Side-chain changes in a minibinder against RsmD

The starting design is a 70-residue minibinder with four helices, modelled against a surface made mostly of loops on the 16S rRNA (guanine(966)-N(2))-methyltransferase RsmD from Flavobacteriales. All structures here are predictions, and every effect on binding is computed from them rather than measured.

Target sequence: MRIISGIKRGQKIIYPKNSNIRPTTDFAKEALFNILNNNYQFSKINVLDLFAGTGNISFEFASRGCKNITCIDINNSIINSLKKSKVKFDFNIKVIQSDALKFLEVCKEDFEIIFCDPPFTFRYYDSIIDKINERNLLKKNGTLIIEHDNNNRFENCYLNKRYGNVNFSFFANE

Starting design: QLTPDEYADSLGIDDRIRFQKEQNKVFDRKFPGYFERLDAIESEEERKRFKKEASDASLAEAVEILKRSQ

Predicted structure:
């Protein structure tokens, strides 16, 4: 998997070999960022990546000029890999080891974009959505984006885009 | 008696955090190389079955782990 555009375009993202992770495909990532590029100037927004994983999404934002990115992951080896990659790419990314729901409970910042791509086993999407709304973590023009498979469906999203087996569901500030 | 799904859905926020951590640990232990194995399956029906088996097994064991700690 690789960075598609920006100052690090074409560079490969390295992650732990023995991790049970499936990164977003280059095709789905390109499609997502075409949508976001129409609605945001990346250099002027705050981004939260709640389940950062390989950093695939966060590093794309950084390469495209986003200067305020927070990456959350609970897995220590993932956090170590993210920290190595941010140094390699010279990205100014905040990397925080935390549970996503716990971080949302204590977070004191708000964001234009919150990205949520939890592991295969995750089931508590309603807790994520509810906590973001209850704590007003999206800015007025902000969007929560959930990446999910075809088995999930969200009635309260304003947009759903499907790319093969991957969906992105978009939720406005409420 | 609650099914594993009903049990997991009944949990309060702190127990949800703990449950999710346990389920991920069980999944990683029981299904190493899950996505490589999934991609090697040619039949769509068999892929769906493998996904369901992995989900059900990790859910059931994580529920048992939480029940024992209560």
């Amino acid at each position: 998997m690789r960075i598609i555009s920006g100052i690090k375009r074409g560079q490969k993202i390295i992650y732990p070999k023995n991790s049970n992770i499936r990164p977003t495909t280059d095709f789905a990532k390109e499609a997502l960022f075409n949508i976001l590029n129409n609605n945001y100037q990346f250099s002027k927004i705050n981004v939260l990546d709640l389940f950062a994983g390989t950093g695939n999404i966060s590093f794309e934002f950084a390469s495209r000029g986003c200067k305020n990115i927070t990456c959350i992951d609970i897995n220590n080896s993932i956090i170590n890999s993210l920290k190595k990659s941010k140094v390699k790419f010279d990205f100014n990314i905040k990397v925080i080891q935390s549970d996503a729901l716990k971080f949302l409970e204590v977070c004191k910042e708000d964001f234009e974009i919150i990205f949520c791509d939890p592991p295969f086993t995750f089931r508590y999407y309603d807790s994520i959505i509810d906590k973001i709304n209850e704590r007003n973590l999206l800015k007025k023009n902000g969007t929560l984006i959930i990446e999910h498979d075809n088995n999930n469906r969200f009635e309260n999203c304003y947009l759903n885009k499907r790319y093969g087996n991957v969906n992105f569901s978009f939720f406005a500030n409420e | 008696q609650l099914t594993p799904d009903e049990y997991a859905d009944s949990l309060g926020i702190d127990d949800r955090i703990r449950f999710q951590k346990e389920q991920n640990k069980v999944f990683d232990r029981k299904f190493p190389g899950y996505f490589e194995r999934l991609d090697a399956i040619e039949s769509e029906e068999e892929r769906k079955r493998f996904k369901k088996e992995a989900s059900d097994a990790s859910l059931a064991e994580a529920v048992e782990i939480l029940k024992r700690s209560q």

Binder helix 1 sets Asp5, Ala8 and Asp9 against target Arg123. Helix 2 runs from target Leu101 and Lys102 along the loop spanning Phe120 to Tyr124. Helix 3 and the turn before it meet target Asn20 to Arg22, and helix 4 rests Ser55 on target Phe120. Each round changes the binder and is compared with the baseline, the best design up to that point.

Round 1 makes Gln23Met, and computed binding goes up. Both side chains lie against target Thr121 from helix 2, so the partner stays the same. Methionine replaces a polar amide with a flexible, nonpolar group, which may suit the threonine's methyl better. Met23 joins the baseline.

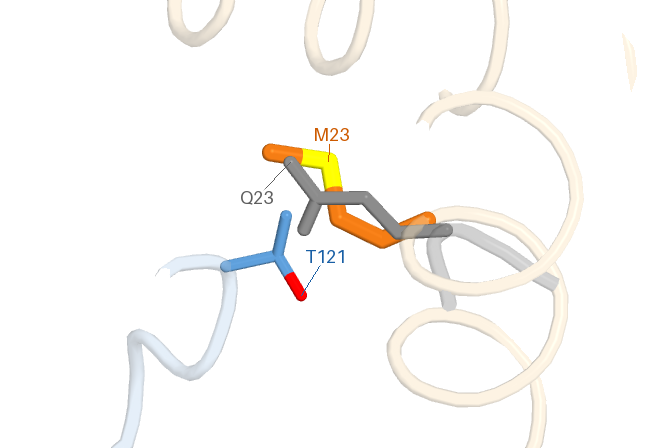
Gln23Met beside target Thr121, with the old side chain in gray, the new one in orange and the target in blue. Throughout, dashed lines are the polar contacts of just the one model drawn; the description keeps to bonds found in a majority of the models.

Round 2, Ala8Val + Phe35Asp, is strongly disfavored by the calculation. In the baseline, binder Ala8 sits against target Arg123 and makes a backbone hydrogen bond with target Tyr124, while binder Phe35 covers target Asn20, Ile21 and Arg22. The variant cannot be placed reliably. Extra bulk in helix 1 or the loss of the aromatic cover could be responsible, and neither change is kept.

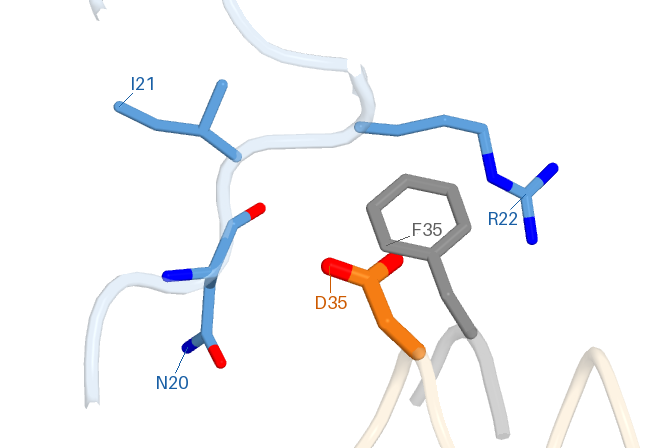
Phe35Asp with target Asn20, Ile21 and Arg22.

Round 3 tries Lys51His, which is predicted to be deleterious. The lysine in helix 4 only grazes target Phe120 and Asn151, whereas histidine lies against both and hydrogen-bonds to the asparagine. Elsewhere, binder Ile13 loses contact with target Leu101. The local gains do not explain the result, though the distant loss may contribute. Lys51 stays.

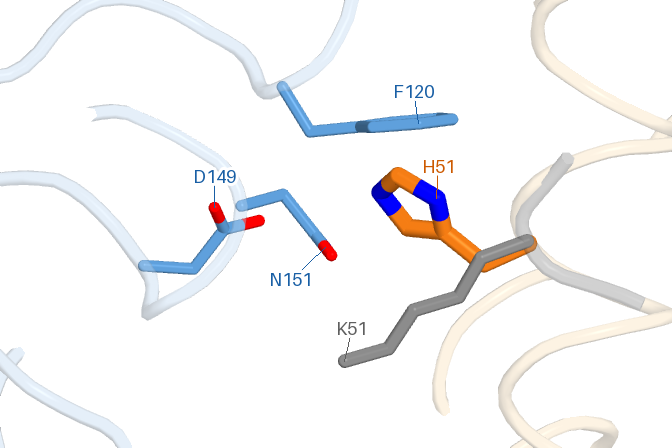
Lys51His among target Phe120, Asp149 and Asn151.

With Arg16Ile + Ile17Tyr + Phe31Asn + Tyr34Phe in round 4, computed binding goes down sharply. Baseline Arg16 lies along target Tyr124 and hydrogen-bonds to target Ser127, and binder Ile17 fits against target Asp99, Leu101 and Lys102. Binder Phe31 and Tyr34 make backbone hydrogen bonds with target Asn20. No dependable complex emerges for the variant, which is dropped. Isoleucine cannot supply the arginine's hydrogen bond, and tyrosine may crowd position 17, but the effects cannot be separated.

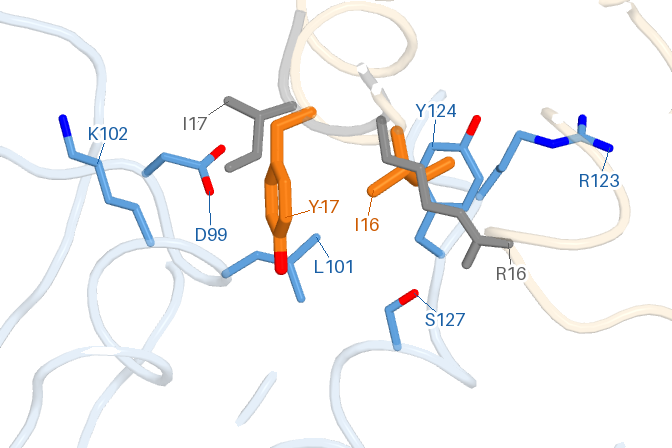
Ile17Tyr and Arg16Ile laid onto the baseline pose, near target Asp99, Leu101, Lys102, Tyr124 and Ser127.

Round 5 combines Asp9Asn + Gln20Leu + Asn24His + Asp39Arg and is predicted to be highly deleterious. In the baseline, binder Asp9 and Asp39 form salt bridges with target Arg123 and Arg22, respectively, and binder Gln20 and Asn24 hydrogen-bond to target Thr121. The variant's placement is uncertain, plausibly because it neutralizes one acid, reverses the other's charge and removes an amide that holds the target backbone. The baseline stands.

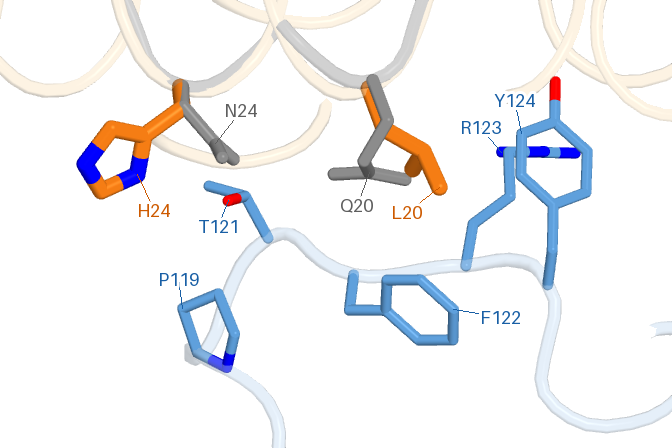
Gln20Leu and Asn24His laid onto the baseline pose, with target Pro119 and Thr121 to Tyr124.

In round 6, the calculation strongly disfavors the set of changes described next.

Asp9Asn + Phe31Gly + Phe35Met + Lys51Glu is that set. Binder Asn9 keeps only a hydrogen bond to target Arg123, and binder Met35 reaches target Arg22 without covering its neighbors. Binder Gly31 retains the backbone bond to target Asn20, but binder Asp28 and Tyr34 lose their bonds to that residue. Binder Glu51 hydrogen-bonds to target Asn151 while bringing a negative charge near target Asp149. Repulsion and thinner coverage probably add up, and nothing is carried forward.

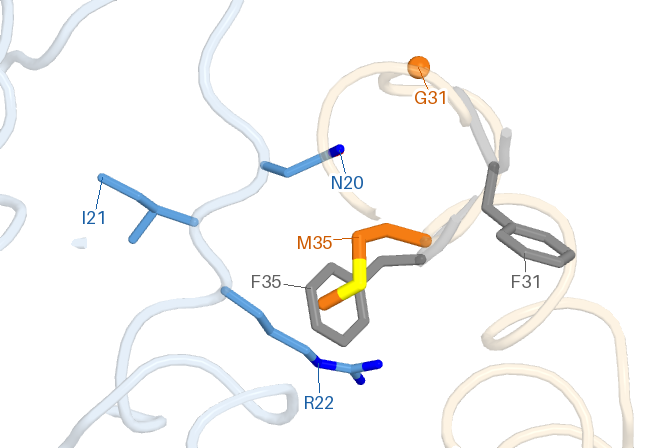
Phe35Met and Phe31Gly beside target Asn20, Ile21 and Arg22.

Round 7 makes Ile13Leu + Asp28Asn + Lys51Gln + Ser55Phe, a set predicted to be beneficial. Binder Leu13 still touches target Leu101, and binder Asn28 still hydrogen-bonds to target Asn20. In helix 4, Gln51 rests on target Asp149 and bonds to target Asn151, Phe55 spreads over target Phe120 and Thr121, and Ala54 also reaches target Phe120. Binder Gln20 gains contact with target Tyr124, although its bond to the Arg123 backbone goes, as does that of binder Asn24 to target Thr121. Better burial of target Phe120 is a plausible explanation, but no change is isolated. All four enter the baseline.

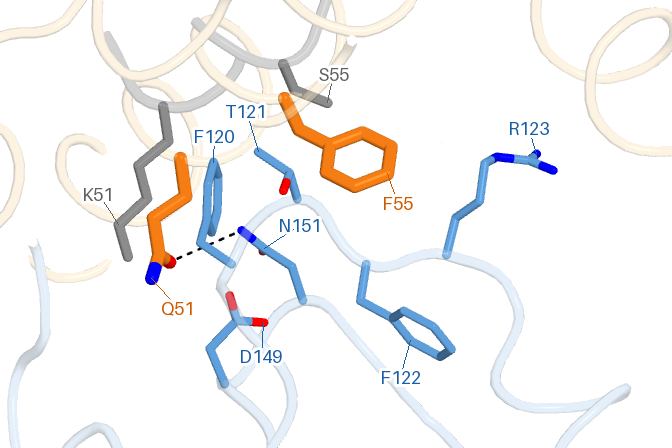
Lys51Gln and Ser55Phe with target Phe120 to Arg123, Asp149 and Asn151.

Gln20Asn + Phe27Lys, in round 8, sends computed binding far down. Baseline Gln20 hydrogen-bonds to the backbone of target Thr121 and lies against target Phe122 and Tyr124, while binder Phe27 covers target Phe120 and Thr121. The variant finds no convincing position and is discarded. Asparagine may be too short to reach the backbone, and lysine would put a charge on a largely nonpolar patch.

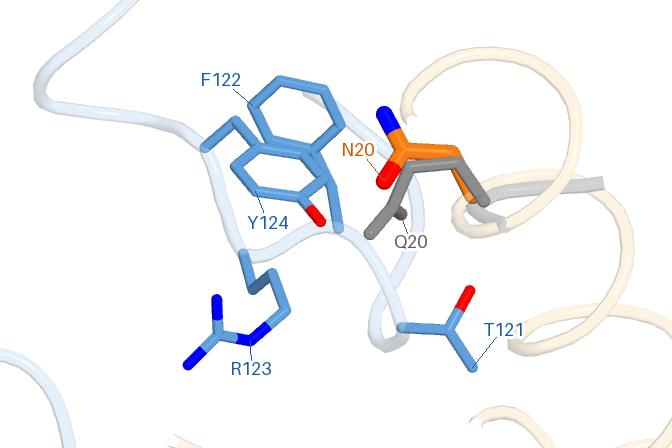
Gln20Asn laid onto the baseline pose, beside target Thr121 to Tyr124.

Round 9, Phe31Tyr, is predicted to be neutral. This binder loop residue has no consistent partner in the current baseline, and as tyrosine it makes a backbone hydrogen bond with target Asn20. Phenylalanine and glycine make that bond in earlier models, so it probably owes little to the side chain. Phe31 is retained.

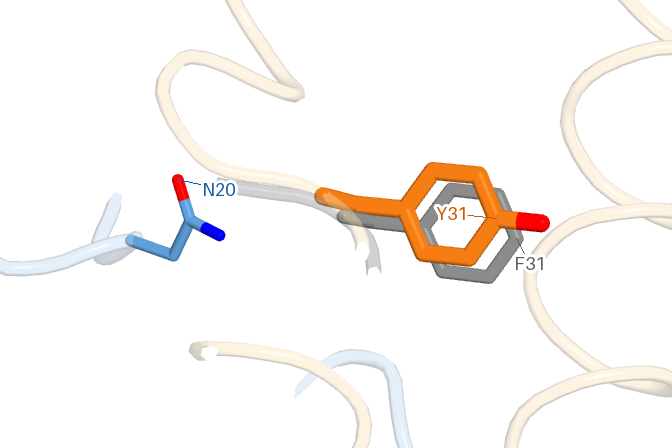
Phe31Tyr next to target Asn20.

Round 10 tries Leu11Val, and computed binding goes down. Either residue, in the loop after binder helix 1, only brushes target Tyr124, so the contacts do not explain the drop. Valine's branching close to the backbone might suit the turn less well. Leu11 stays.

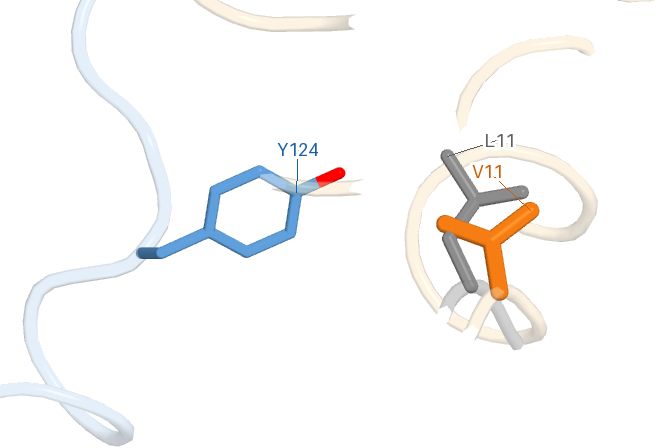
Leu11Val near target Tyr124.

Ala8Glu, in round 11, is heavily disfavored by the calculation. The glutamate touches and hydrogen-bonds to target Tyr124 but gives up alanine's contact with target Arg123. That arginine also loses its salt bridge with binder Asp9 and its contact with binder Phe19, and binder Arg16 lets go of target Ser127. Binder Phe55 now reaches the arginine, but the longer side chain at position 8 appears to unsettle more than it adds. Alanine is kept.

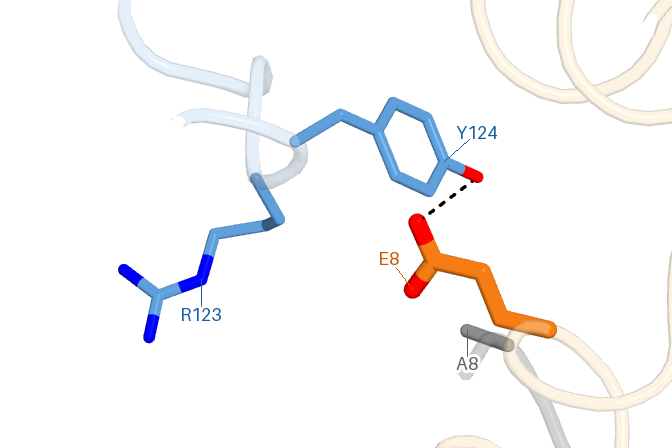
Ala8Glu with target Arg123 and Tyr124.

Round 12 brings Asp5Glu + Arg16Asp + Arg47Glu + Phe55Val, and computed binding goes down steeply. The binder adopts a different pose. Its residue 5 loses the salt bridge to target Arg123, residue 16 moves from target Tyr124 and Ser127 to Gln41, residue 47 from target Asn165 to Arg2, and residue 55 from target Phe120 and Thr121 to Ile7. Reversed charges and a lost ring likely spoil the match to the original site. The baseline is unchanged.

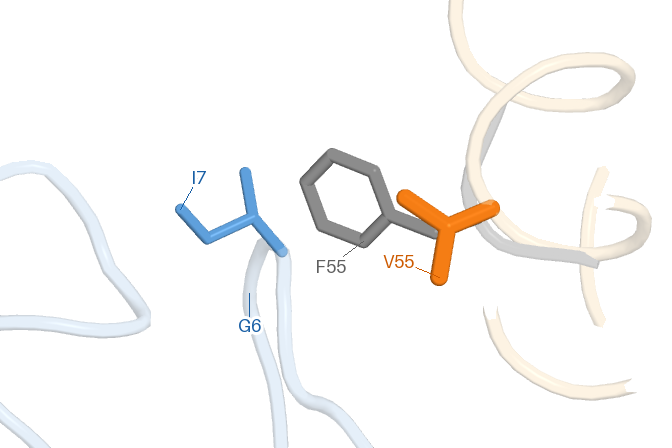
Phe55Val near target Gly6 and Ile7, with the old binder laid onto the new pose.

Round 13, Phe27Leu + Gln51Lys, is predicted to be strongly deleterious. Binder Leu27 still meets target Phe120 and Thr121, with a smaller side chain. Binder Lys51 loses the hydrogen bond to target Asn151 and only skims target Phe120 and Asp149, and binder Ala54 comes away from target Phe120. Looser enclosure of that ring may be the cost, through either change or both. Neither is adopted.

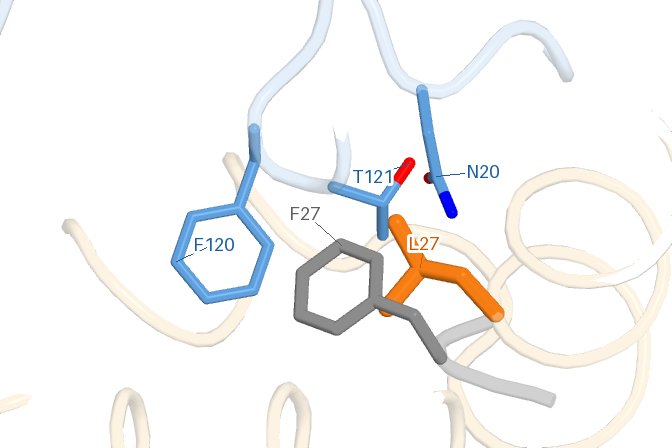
Phe27Leu with target Asn20, Phe120 and Thr121.

Leu11Lys + Phe19Met, round 14, is disfavored by the calculation. Binder position 11 loses its faint contact with target Tyr124. Binder Phe19 lies against target Arg123 and Tyr124, whereas methionine hardly reaches the tyrosine. Reduced cover of that ring may outweigh new contacts from binder Gln51 to target Phe120 and from binder Phe55 to target Arg123. The pair is set aside.

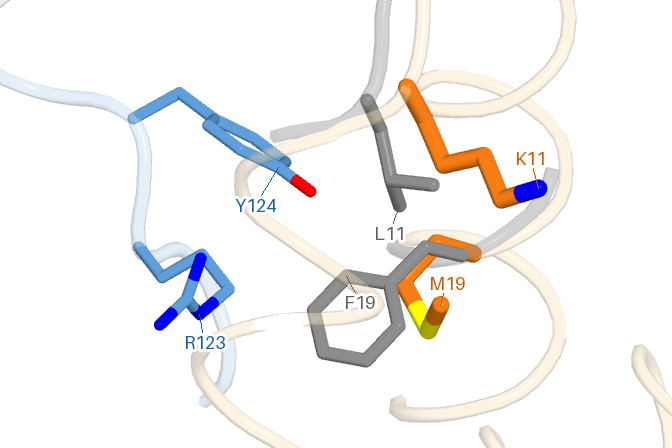
Phe19Met and Leu11Lys beside target Arg123 and Tyr124.

Phe19Leu + Tyr34Phe, round 15, is favored by the calculation. Binder Leu19 gives up target Arg123 but stays against target Tyr124. Binder Phe34 remains on target Phe120 and makes a backbone hydrogen bond with target Asn20, so the hydroxyl seems dispensable. Binder Gln51 and Phe55 gain the same contacts as in round 14, so those alone do not ensure an improvement. The credit belongs to the pair, and both join the baseline.

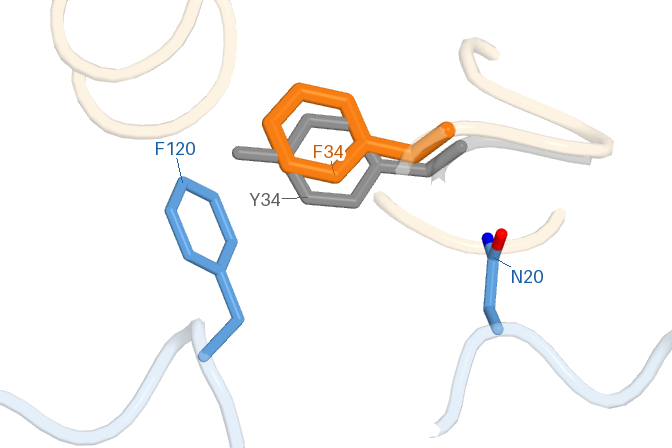
Tyr34Phe with target Asn20 and Phe120.

Round 16 makes Lys21Ile, and computed binding stays about level. Both residues touch target Ile74 from helix 2, suggesting that lysine's hydrocarbon stem already provides what this contact needs. Lys21 remains.

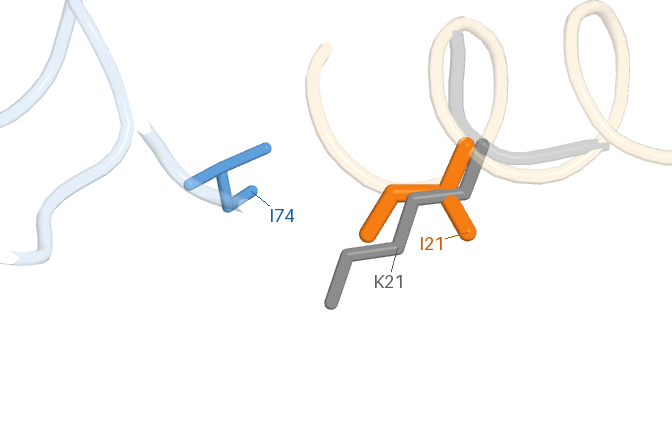
Lys21Ile beside target Ile74.

Asp9Trp, in round 17, is predicted to be severely deleterious. The salt bridge to target Arg123 gives way to a glancing contact. An indole can stack on arginine, but this one scarcely reaches it, so the lost charge pairing is the likely cause, perhaps along with the added bulk. Asp9 is kept.

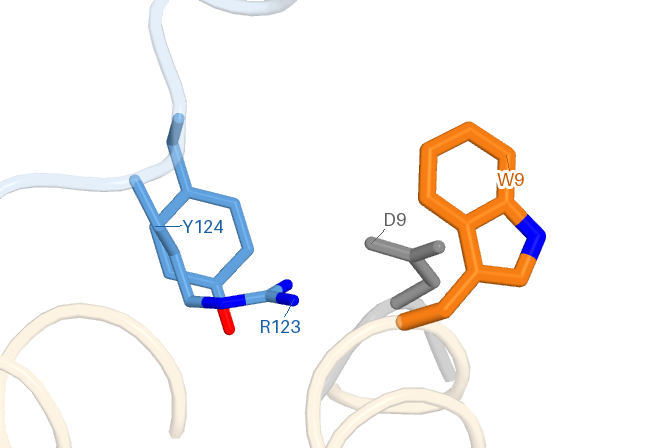
Asp9Trp near target Arg123 and Tyr124.

Round 18 tests Ala8Val alone, and computed binding goes down by a large margin. Valine keeps alanine's contacts and adds packing against target Tyr124, while binder Leu13 gains target Lys102. These contacts do not explain the drop, but together with Ala8Glu it suggests that there is room only for a small residue. This change could also account for much of the loss in round 2. Ala8 stays.

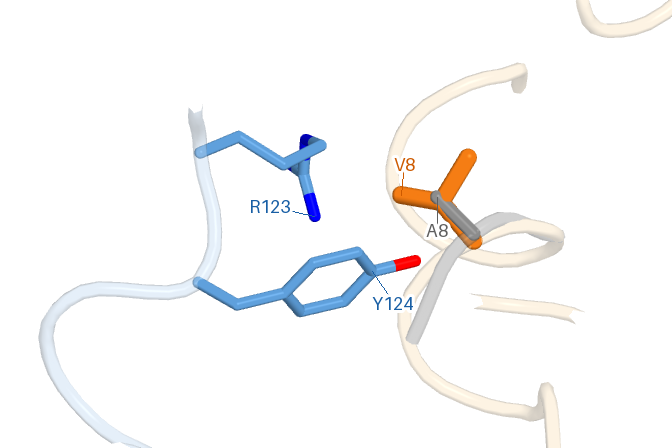
Ala8Val with target Arg123 and Tyr124.

The best design overall comes from round 15 and carries Ile13Leu + Phe19Leu + Gln23Met + Asp28Asn + Tyr34Phe + Lys51Gln + Ser55Phe. Its computed binding is far above that of the start, and its interface is predicted with confidence.

Final design: QLTPDEYADSLGLDDRIRLQKEMNKVFNRKFPGFFERLDAIESEEERKRFQKEAFDASLAEAVEILKRSQ

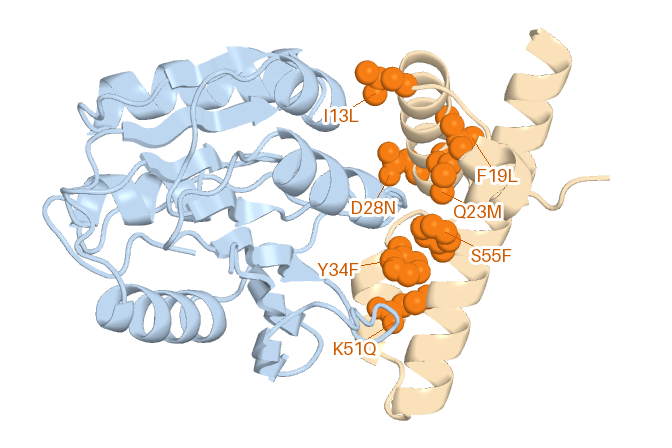
The final complex, with the target in pale blue, the binder in pale orange and side chains that differ from the start as orange spheres.

The predictions favor a binder that surrounds the target loop from Phe120 to Tyr124. Target Phe120 and Thr121 take nonpolar cover, supplied by binder Met23, Phe27, Phe34, Ala54 and Phe55, of which only Met23 is tested alone. Target Arg123 pairs with acids at binder positions 5 and 9, most clearly 9, with a small alanine at 8. Binder Arg16, Leu19 and Gln20 line target Tyr124, and the glutamine also bonds to the loop's backbone. On the flanks, the favored designs keep Phe35 and Asp39 against target Arg22, and the best places a neutral glutamine at 51 by target Asp149 and Asn151.

The calculation disfavors larger residues at binder position 8, tryptophan at 9, valine at 11 and histidine at 51. On the weaker evidence of combined changes, it also disfavors replacing Gln20, removing the rings at 27, 35 or 55, reversing interface charges and placing an acid near target Asp149. A new contact does not by itself raise predicted binding, especially when established ones are lost around it.